Side-chain recognition between a minibinder and a demethylmenaquinone methyltransferase

The target was a demethylmenaquinone methyltransferase from the archaeal class Nitrososphaeria, possibly a single domain of the full protein. Its site combined an exposed strand edge, an adjoining loop and nearby helices, and the binder was a miniprotein of 69 residues. All structures and binding effects described here were computed, not measured.

Target sequence: MYLNDNQPPIILVLDDIHDMDMTMGVKLAQSFFNKNNSRSYDRLVKLATLGQDLIWKKKLVERVPKRSLVLEMACGTGILTSLLKQNYNKVYGIDLTFEYLYELGEKKIDIDSINGSAEFLPFQNGYFDCIVASYLPKYVDLKILVSECQRVLKKKGLLILHDFTYPKRLVYQLVWKIYFRIIKTLWRLDVRWANVFNGLDKLIINNHWDLKINSILESHGFVNIHRQYQTFETSAIISAFKDE

Starting binder sequence: MRRFFSRLAPALFPPSDRPAQEAGRRRLEETARRSGVAFVQAERTEEGVLVALYDREGRRLDAALFPAD

The predicted pose of the binder on its target:
């Protein structure tokens, strides 16, 4: 299906093309993040992480070269975006959820964002200096994600991924399980967030993105893999450079 | 919102003088100029990059497929 000067665009083409098979993780993310909870996200994430969300995002941004061209995947309401702009970065954003991009727009941050999928990045090859994402890896096919990031990154470009992890040490696991029991109880009757918290712990325990990511990065030509666990191994920041 | 779309174009498309890409870009820029565009949706496909414009209510205002080179 092509646009040309002699034919009007066919609006219905979007629906036909958009019928592509989405991963189960992407469908889960769509069910978790919607119009019912977009306005409460910033306060919720602060409370639920006991303030750690901002600390983790500041550590992420410390690795981003200043004044670089950055793609922020899963930019959401723009919490990480604001930190990137403090480093004078030019930021493009992508997020699956219209309502979260609406909240981002209300913050009036200088970011150019689009509604779209990180598994099918609409950006040209070799365009970005750095790609960042927070709370994305558990929702996507990591092979697809890394392949797309490799495509749109410049040579020697930097990829930084952050997400929740299940702690490796038994003591941390026990504390983590108690924490999630408390979280599920506190938000049990909150229709905006109960569905999310009822599914989130199982997703984190079973996803193992932090254990899988190294071999995937290596197989896609990434080098100098750096891994840093945060807050008793409840999240990780993992970065790597595209080799040539 | 027209400024928003025009700043995205360099990230989405390499420079091209093909008539189909130029026509699609002019069409979407005209729609953005006439209408209250709030969101831009873009998706990479095997046929090219699909771009759609939406208003604040989530209604689709216009769309165009930009073929791959």
């Amino acid at each position: 299906m092509y646009l040309n000067d002699n034919q009007p665009p066919i609006i219905l083409v979007l629906d036909d093309i958009h019928d592509m098979d989405m991963t189960m993780g992407v469908k889960l993310a769509q069910s978790f993040f919607n119009k019912n909870n977009s306005r409460s996200y910033d306060r919720l994430v602060k409370l639920a992480t006991l303030g750690q969300d901002l600390i983790w995002k500041k550590k992420l941004v410390e690795r981003v070269p200043k004044r670089s061209l950055v793609l922020e995947m899963a930019c959401g309401t723009g919490i990480l975006t604001s930190l990137l702009k403090q480093n004078y970065n030019k930021v493009y954003g992508i997020d699956l959820t219209f309502e979260y991009l609406y909240e981002l727009g209300e913050k009036k941050i200088d970011i150019d964002s689009i509604n779209g999928s990180a598994e099918f990045l609409p950006f040209q090859n070799g365009y970005f200096d750095c790609i960042v994402a927070s709370y994305l890896p558990k929702y996507v096919d990591l092979k697809i994600l890394v392949s797309e990031c490799q495509r749109v990154l410049k040579k020697k470009g930097l990829l930084i991924l952050h997400d929740f992890t299940y702690p490796k040490r038994l003591v941390y696991q026990l504390v983590w399980k108690i924490y999630f029991r408390i979280i599920k109880t506190l938000w049990r009757l909150d229709v905006r967030w109960a569905n999310v918290f009822n599914g989130l712990d199982k997703l984190i325990i079973n996803n193992h993105w932090d254990l899988k990511i190294n071999s995937i990065l290596e197989s896609h030509g990434f080098v100098n893999i750096h891994r840093q666990y945060q807050t008793f191994e409840t999240s990780a920041i993992i970065s790597a450079f595209k080799d040539e | 919102m027209r400024r928003f779309f025009s700043r995205l174009a360099p990230a989405l498309f390499p420079p091209s003088d093909r008539p189909a890409q130029e026509a699609g870009r002019r069409r979407l820029e005209e729609t953005a100029r006439r209408s209250g565009v709030a969101f831009v949706q873009a998706e990479r496909t095997e046929e090219g990059v699909l771009v759609a414009l939406y208003d604040r209510e989530g209604r689709r205002l216009d769309a165009a497929l930009f073929p791959a080179d």

In the starting model, the binder's first strand ran along the target's I114 and N115, placing binder F39 against the target's F98, L101 and Y102. The binder's first helix lay across the target's Y92, D112 and the loop from P122 to Y127. Each variant carried paired replacements in the binder and was compared with the working design, the best found up to that point.

V49I+L50F was predicted to enhance affinity over the starting binder and became the working design. In the binder's second strand, V49 had only grazed the target's P122, whereas the longer isoleucine rested against it, a plausible hydrophobic gain. F50 gave up the leucine's contacts with target L14 and I17, the pose shifted, and binder Q41 lost its hydrogen bond to target N115. Neither replacement could be credited alone.

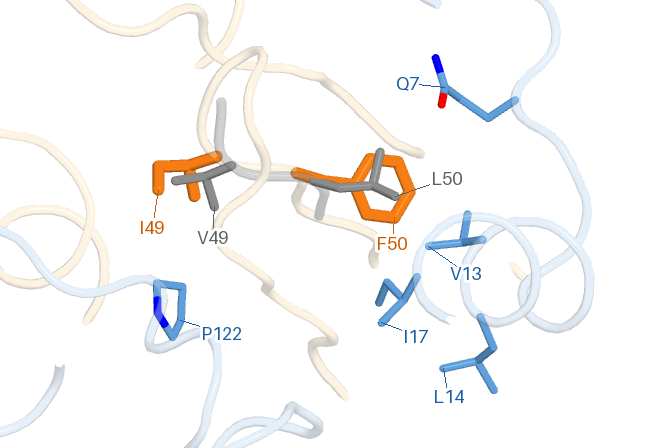
V49I+L50F is shown near target L14, I17 and P122, with old side chains gray, new ones orange and target residues blue. Here and below, any dashes link polar atoms that lie close in one sampled model; only those that persist from model to model count as bonds in the text.

Q41R+R44Q made the modelled binder far less sticky toward the target. In the first strand, R41 hydrogen-bonded to target N115 and reached H18. Q44 removed a positive charge from beside target R151, but lost the arginine's contact with that residue and its backbone hydrogen bond to F120. The pose moved and binder I49 left target P122, losses that apparently outweighed the gains.

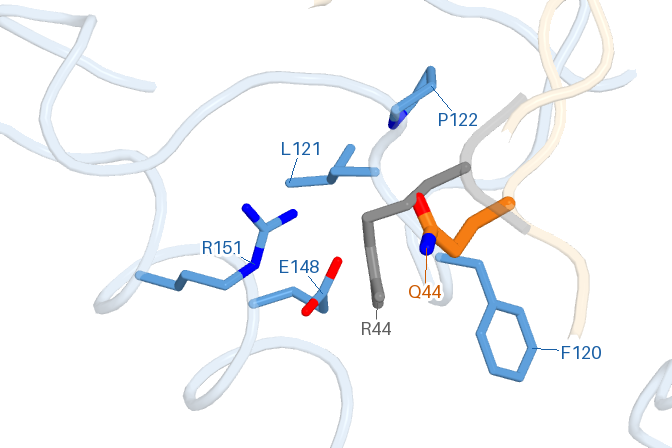
R44Q is shown among target F120, P122, E148 and R151.

With R27P+R44Q, predicted association was strongly disfavored, and no reliable binding arrangement emerged. Binder R27 had scarcely met the target, but proline could have disrupted the second helix, where it sat. The recurrence of R44Q also cast suspicion on losing that arginine, although it was never replaced alone.

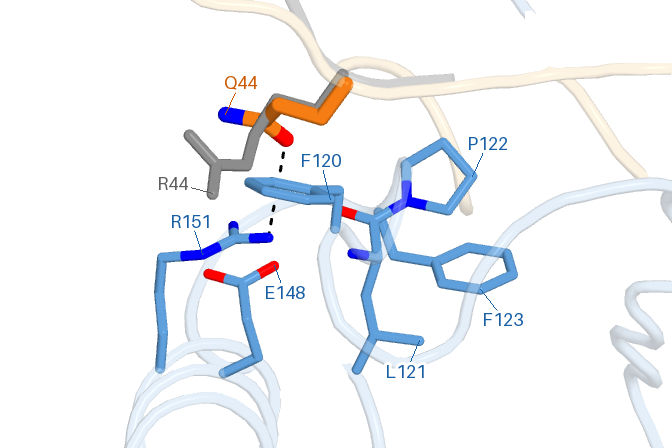
R44Q is shown beside target F120, L121 and R151.

A42T+A63N was classed as strongly affinity-reducing in the prediction, which left the binder's placement uncertain. Binder A42 had shared a backbone hydrogen bond with target N115 and fitted against P122, where branched threonine may have been too large. A63, in the third strand, had only brushed target L3.

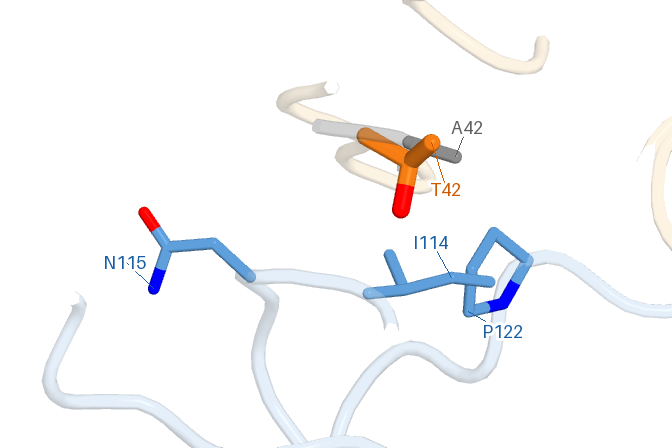
A42T is shown with target I114, N115 and P122.

For P10V+A63R, the computed result was a loss of binding. In the first helix, V10 retained the proline's backbone hydrogen bond to target Q124. R63 reached target I11 and formed a salt bridge with D15, and binder E43 met target F120 in a shifted pose. These added contacts did not explain the decline.

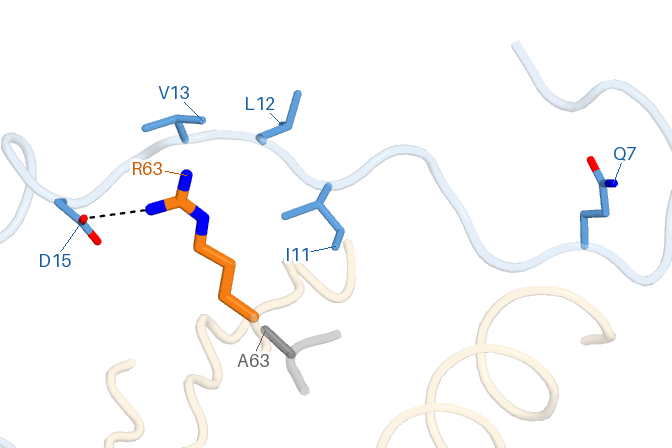
A63R is shown near target I11 and D15.

The model suggested that A11K+A64L severely hindered recognition, and it could not place the binder with confidence. Binder A11 had nestled among target Y92, F123 and Y127 while bonding to the backbone of Q124. A long, charged lysine probably fitted this aromatic recess poorly, though the change at A64, on the fringe of the interface, may have contributed.

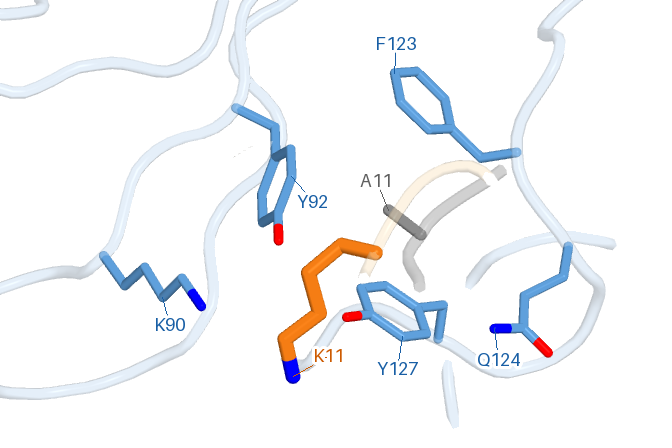
A11K, laid onto the earlier design's pose, is shown among target Y92, F123, Q124 and Y127.

R7K+F50Y was predicted to reduce affinity. Binder R7, in the first helix, had formed salt bridges with target D110 and D112. Lysine kept the charge, the contact with D112 and the backbone hydrogen bond to target Y92, but not the bridges, perhaps because it lacked arginine's reach and broad guanidinium group. Neither aromatic residue at binder position 50 held a steady contact.

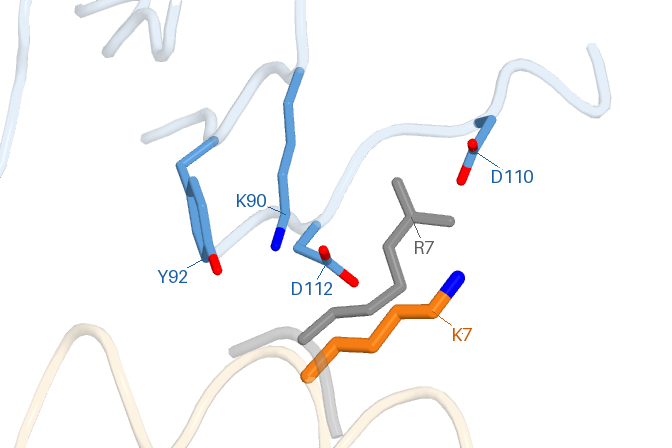
R7K is shown with target Y92, D110 and D112.

L8I+E46R rendered the binder stickier in the model, and both replacements entered the working design. In the first helix, I8 kept the leucine's contact with target I114 but not with Y92, and binder Y54 left target F98. Loop position 46 had no steady partner before or after. The contacts did not account for the gain, although the charge reversal might have suited acidic target residues at longer range.

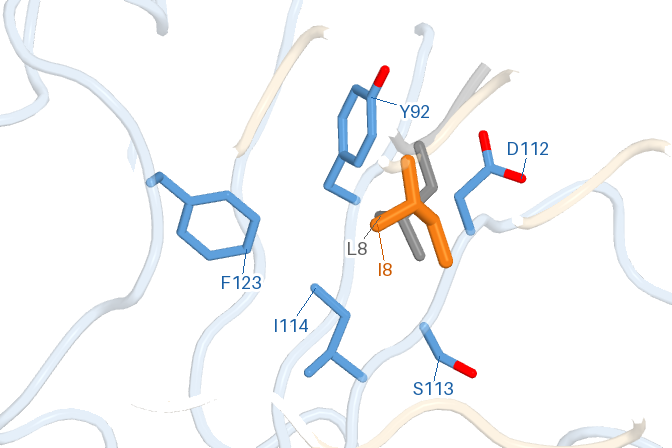
L8I is shown beside target Y92, D112 and I114.

For the binder carrying F39N+R60L, predicted association was disfavored. Binder F39 had covered the target's hydrophobic F98, L101 and Y102, whereas the small, polar asparagine touched only F98 and N115. Reduced burial of that patch was a likely cost, and binder F13 also lost a backbone hydrogen bond to target Q124. Loop position 60 remained unengaged.

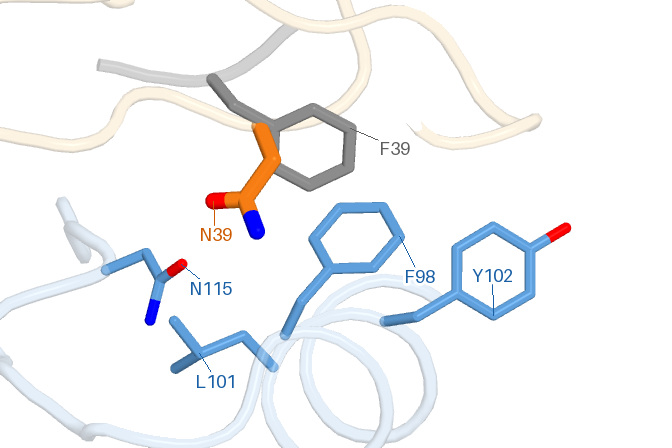
F39N is shown with target F98, L101, Y102 and N115.

The prediction classed Q41I+L61I as sharply affinity-reducing, with no dependable pose. Binder Q41 had lain against target N115, a polar neighbor that a branched hydrocarbon might suit less well. L61, in the third strand, had no lasting target contact, so any effect there was probably indirect.

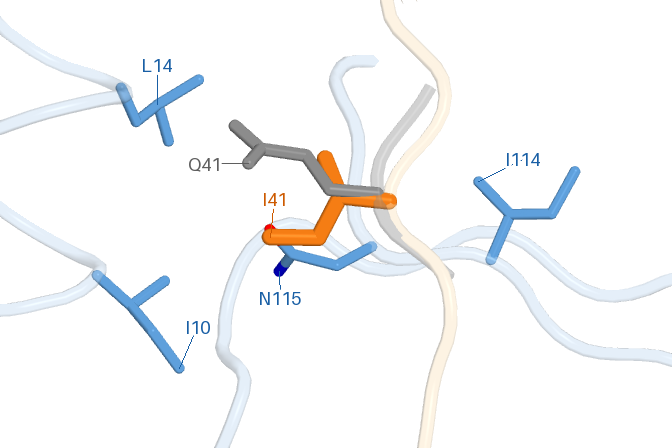
Q41I, laid onto the earlier design's pose, is shown near target I114 and N115.

Computed binding for F50Y+L61M showed a loss relative to the working design. Y50 picked up a contact with target L14, M61 stayed off the interface, and binder F13 lost its backbone bond to target Q124. Both variants containing F50Y had thus declined, though the hydroxyl group's effect was never isolated.

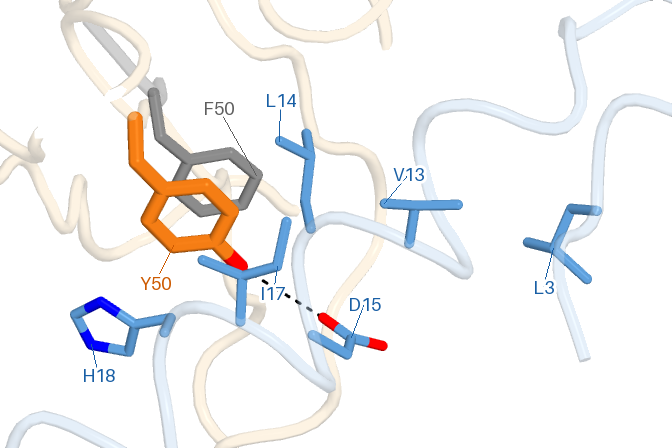
F50Y is shown near target L14, I17 and H18.

I49F+R60D greatly hindered recognition according to the model, which found no convincing complex. Binder I49 had fitted against target P122, and a rigid phenyl ring may have overfilled that space. The charge reversal at loop position 60 removed no steady contact but could have made the approach to an acidic surface less favorable.

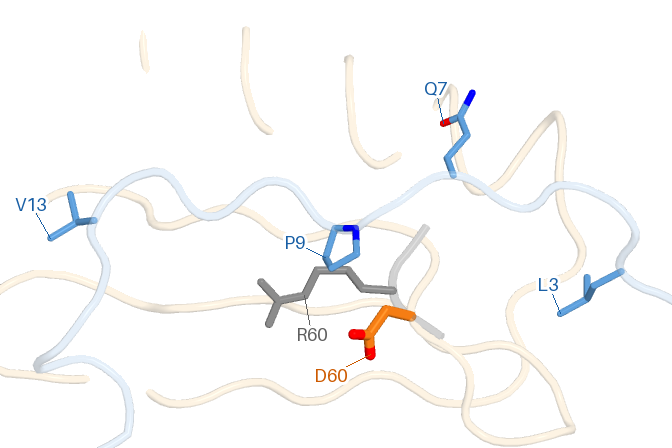
R60D is shown with target L3, Q7, P9 and V13.

F39Y+V40Q was predicted to reduce affinity steeply, and the binding mode became uncertain. Tyrosine added a hydroxyl to the ring that had faced target F98, L101 and Y102. Binder V40 had paired with the backbone of target N115, and glutamine favors strand structure less than valine does. Either change could have unsettled this end of the strand.

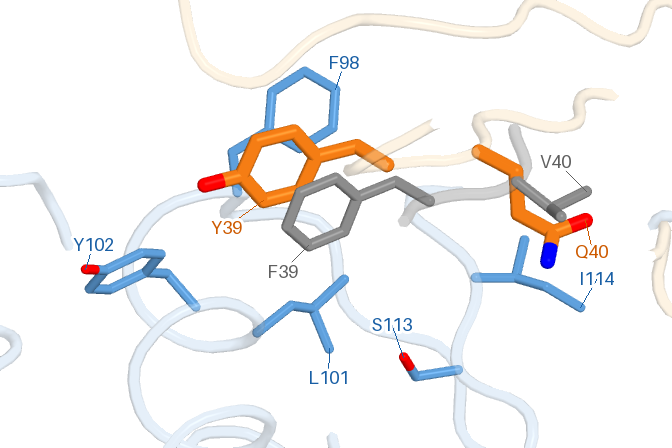
F39Y+V40Q is shown with target F98, L101, Y102 and I114.

F39H+Q41M left the modelled binder less sticky. In a shifted pose, H39 still touched target F98, L101 and Y102, and M41 still lay against N115. Keeping the same neighbors was not enough, perhaps because the more polar histidine buried the patch less favorably than phenylalanine.

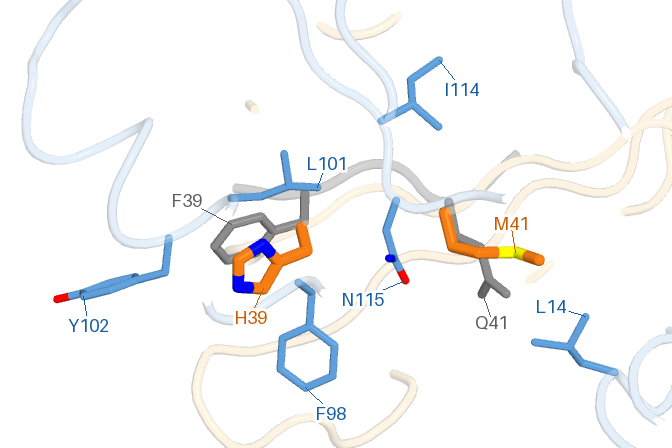
F39H+Q41M is shown with target F98, L101, Y102 and N115.

With R7M+R59K, association was disfavored in the prediction. Neutral M7 avoided the like charge of target K90 and stayed against D112, but surrendered the salt bridges to D110 and D112, as lysine had. Loop position 59 made no steady contact. The pose shifted, and new contacts from binder I8 and Y54 came with the loss of F13's bond to target Q124.

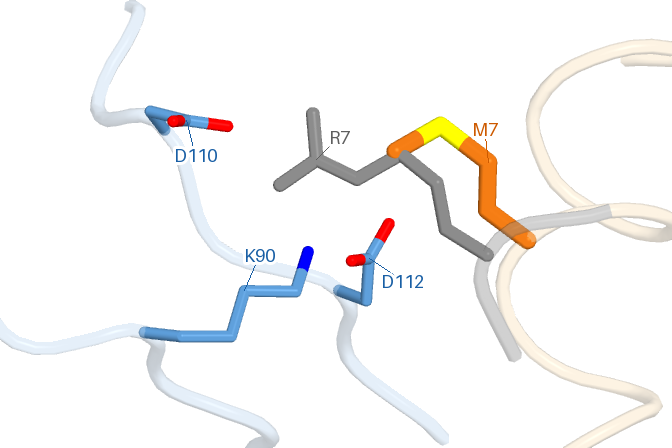
R7M is shown with target K90, D110 and D112.

M1E+P10D was classed as affinity-enhancing by the prediction and was carried forward. The terminal residue remained free of the target, and D10 kept the backbone hydrogen bond to target Q124. In the adjusted pose, binder F4 met target D112, while R7 lost its bridge to D110 but kept that to D112. Removing proline may have eased the first helix, although valine there had brought no gain alongside A63R, so the cause remained open.

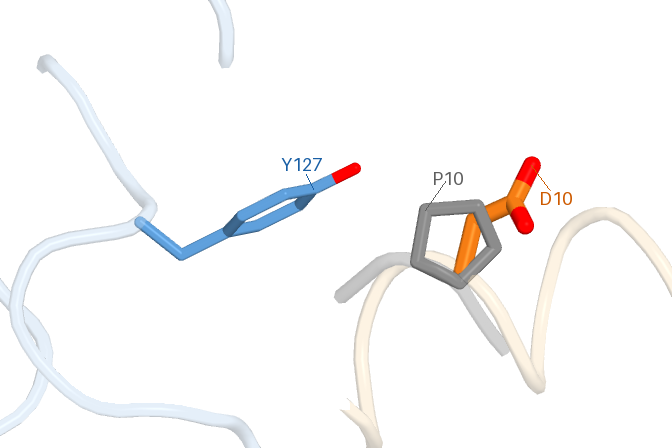
P10D is shown near target Y127.

For R27K+F66Y, computed binding fell below that of the working design. Neither position, in the second helix and third strand respectively, engaged the target steadily before or after. The pose shifted and binder E43 met target L14, which offered no clear reason for the loss.

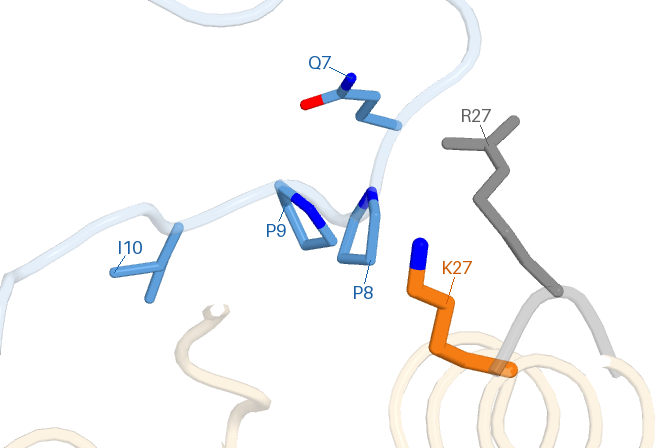
R27K is shown near target Q7, P8, P9 and I10.

The model indicated that L12H+R27V badly hindered recognition, yielding no trustworthy pose. Binder L12, in the first helix, had rested on target P122 and F123, a nonpolar surface probably ill matched to histidine. R27 had no steady target partner, but valine may have weakened its helix.

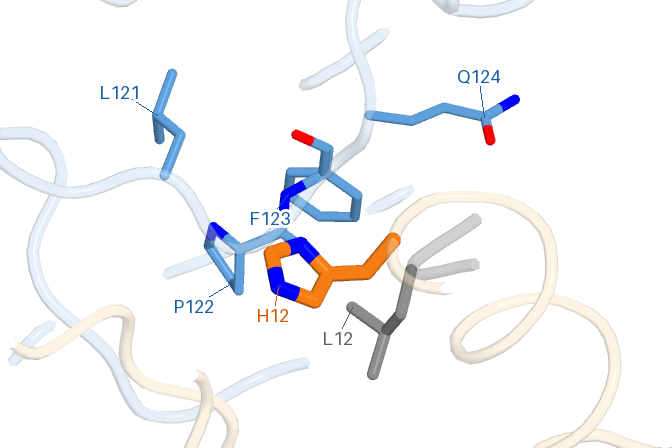
L12H is shown with target L121, P122, F123 and Q124.

The best design overall therefore carried M1E+L8I+P10D+E46R+V49I+L50F. It was predicted to bind far better than the starting binder, with a confidently modelled interface. In that model, binder R46 formed a salt bridge with target D21, as did binder R56 with target E106, and binder I8 touched target Y92, D112 and I114.

Final binder sequence: ERRFFSRIADALFPPSDRPAQEAGRRRLEETARRSGVAFVQAERTREGIFVALYDREGRRLDAALFPAD

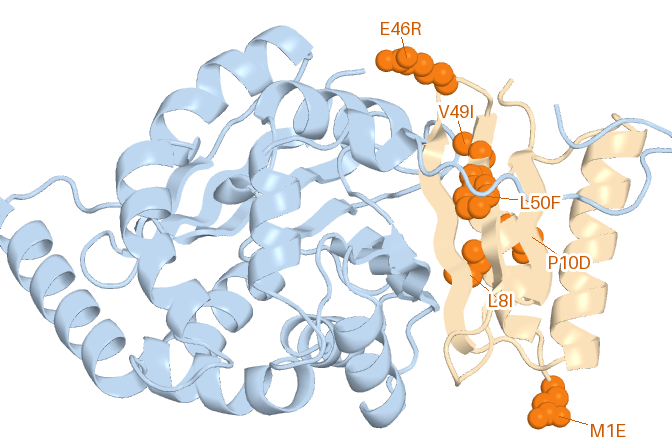
The whole final complex is shown with the target pale blue, the binder pale orange and side chains that differ from the start as orange spheres.

Although paired replacements left individual contributions uncertain, the predictions favored a binder strand joined by backbone hydrogen bonds to target N115 and F120, through binder V40, A42 and R44, with Q41 retained beside N115. They favored phenylalanine at binder position 39 for the target's F98 and Y102 patch, and alanine at 11 for the recess among target Y92, F123 and Y127. Target P122 was best served by alanine at 42 and aliphatic side chains at 12 and 49, and target I114 by aliphatic ones at 8 and 40. Arginine was preferred at binder position 7, opposite target D112, and at 44, despite the nearby target R151. The predictions argued against enlarging the close-fitting alanines, putting an aromatic ring at 49, adding polarity at 12 or 39, and accepting new peripheral contacts as evidence of stronger binding.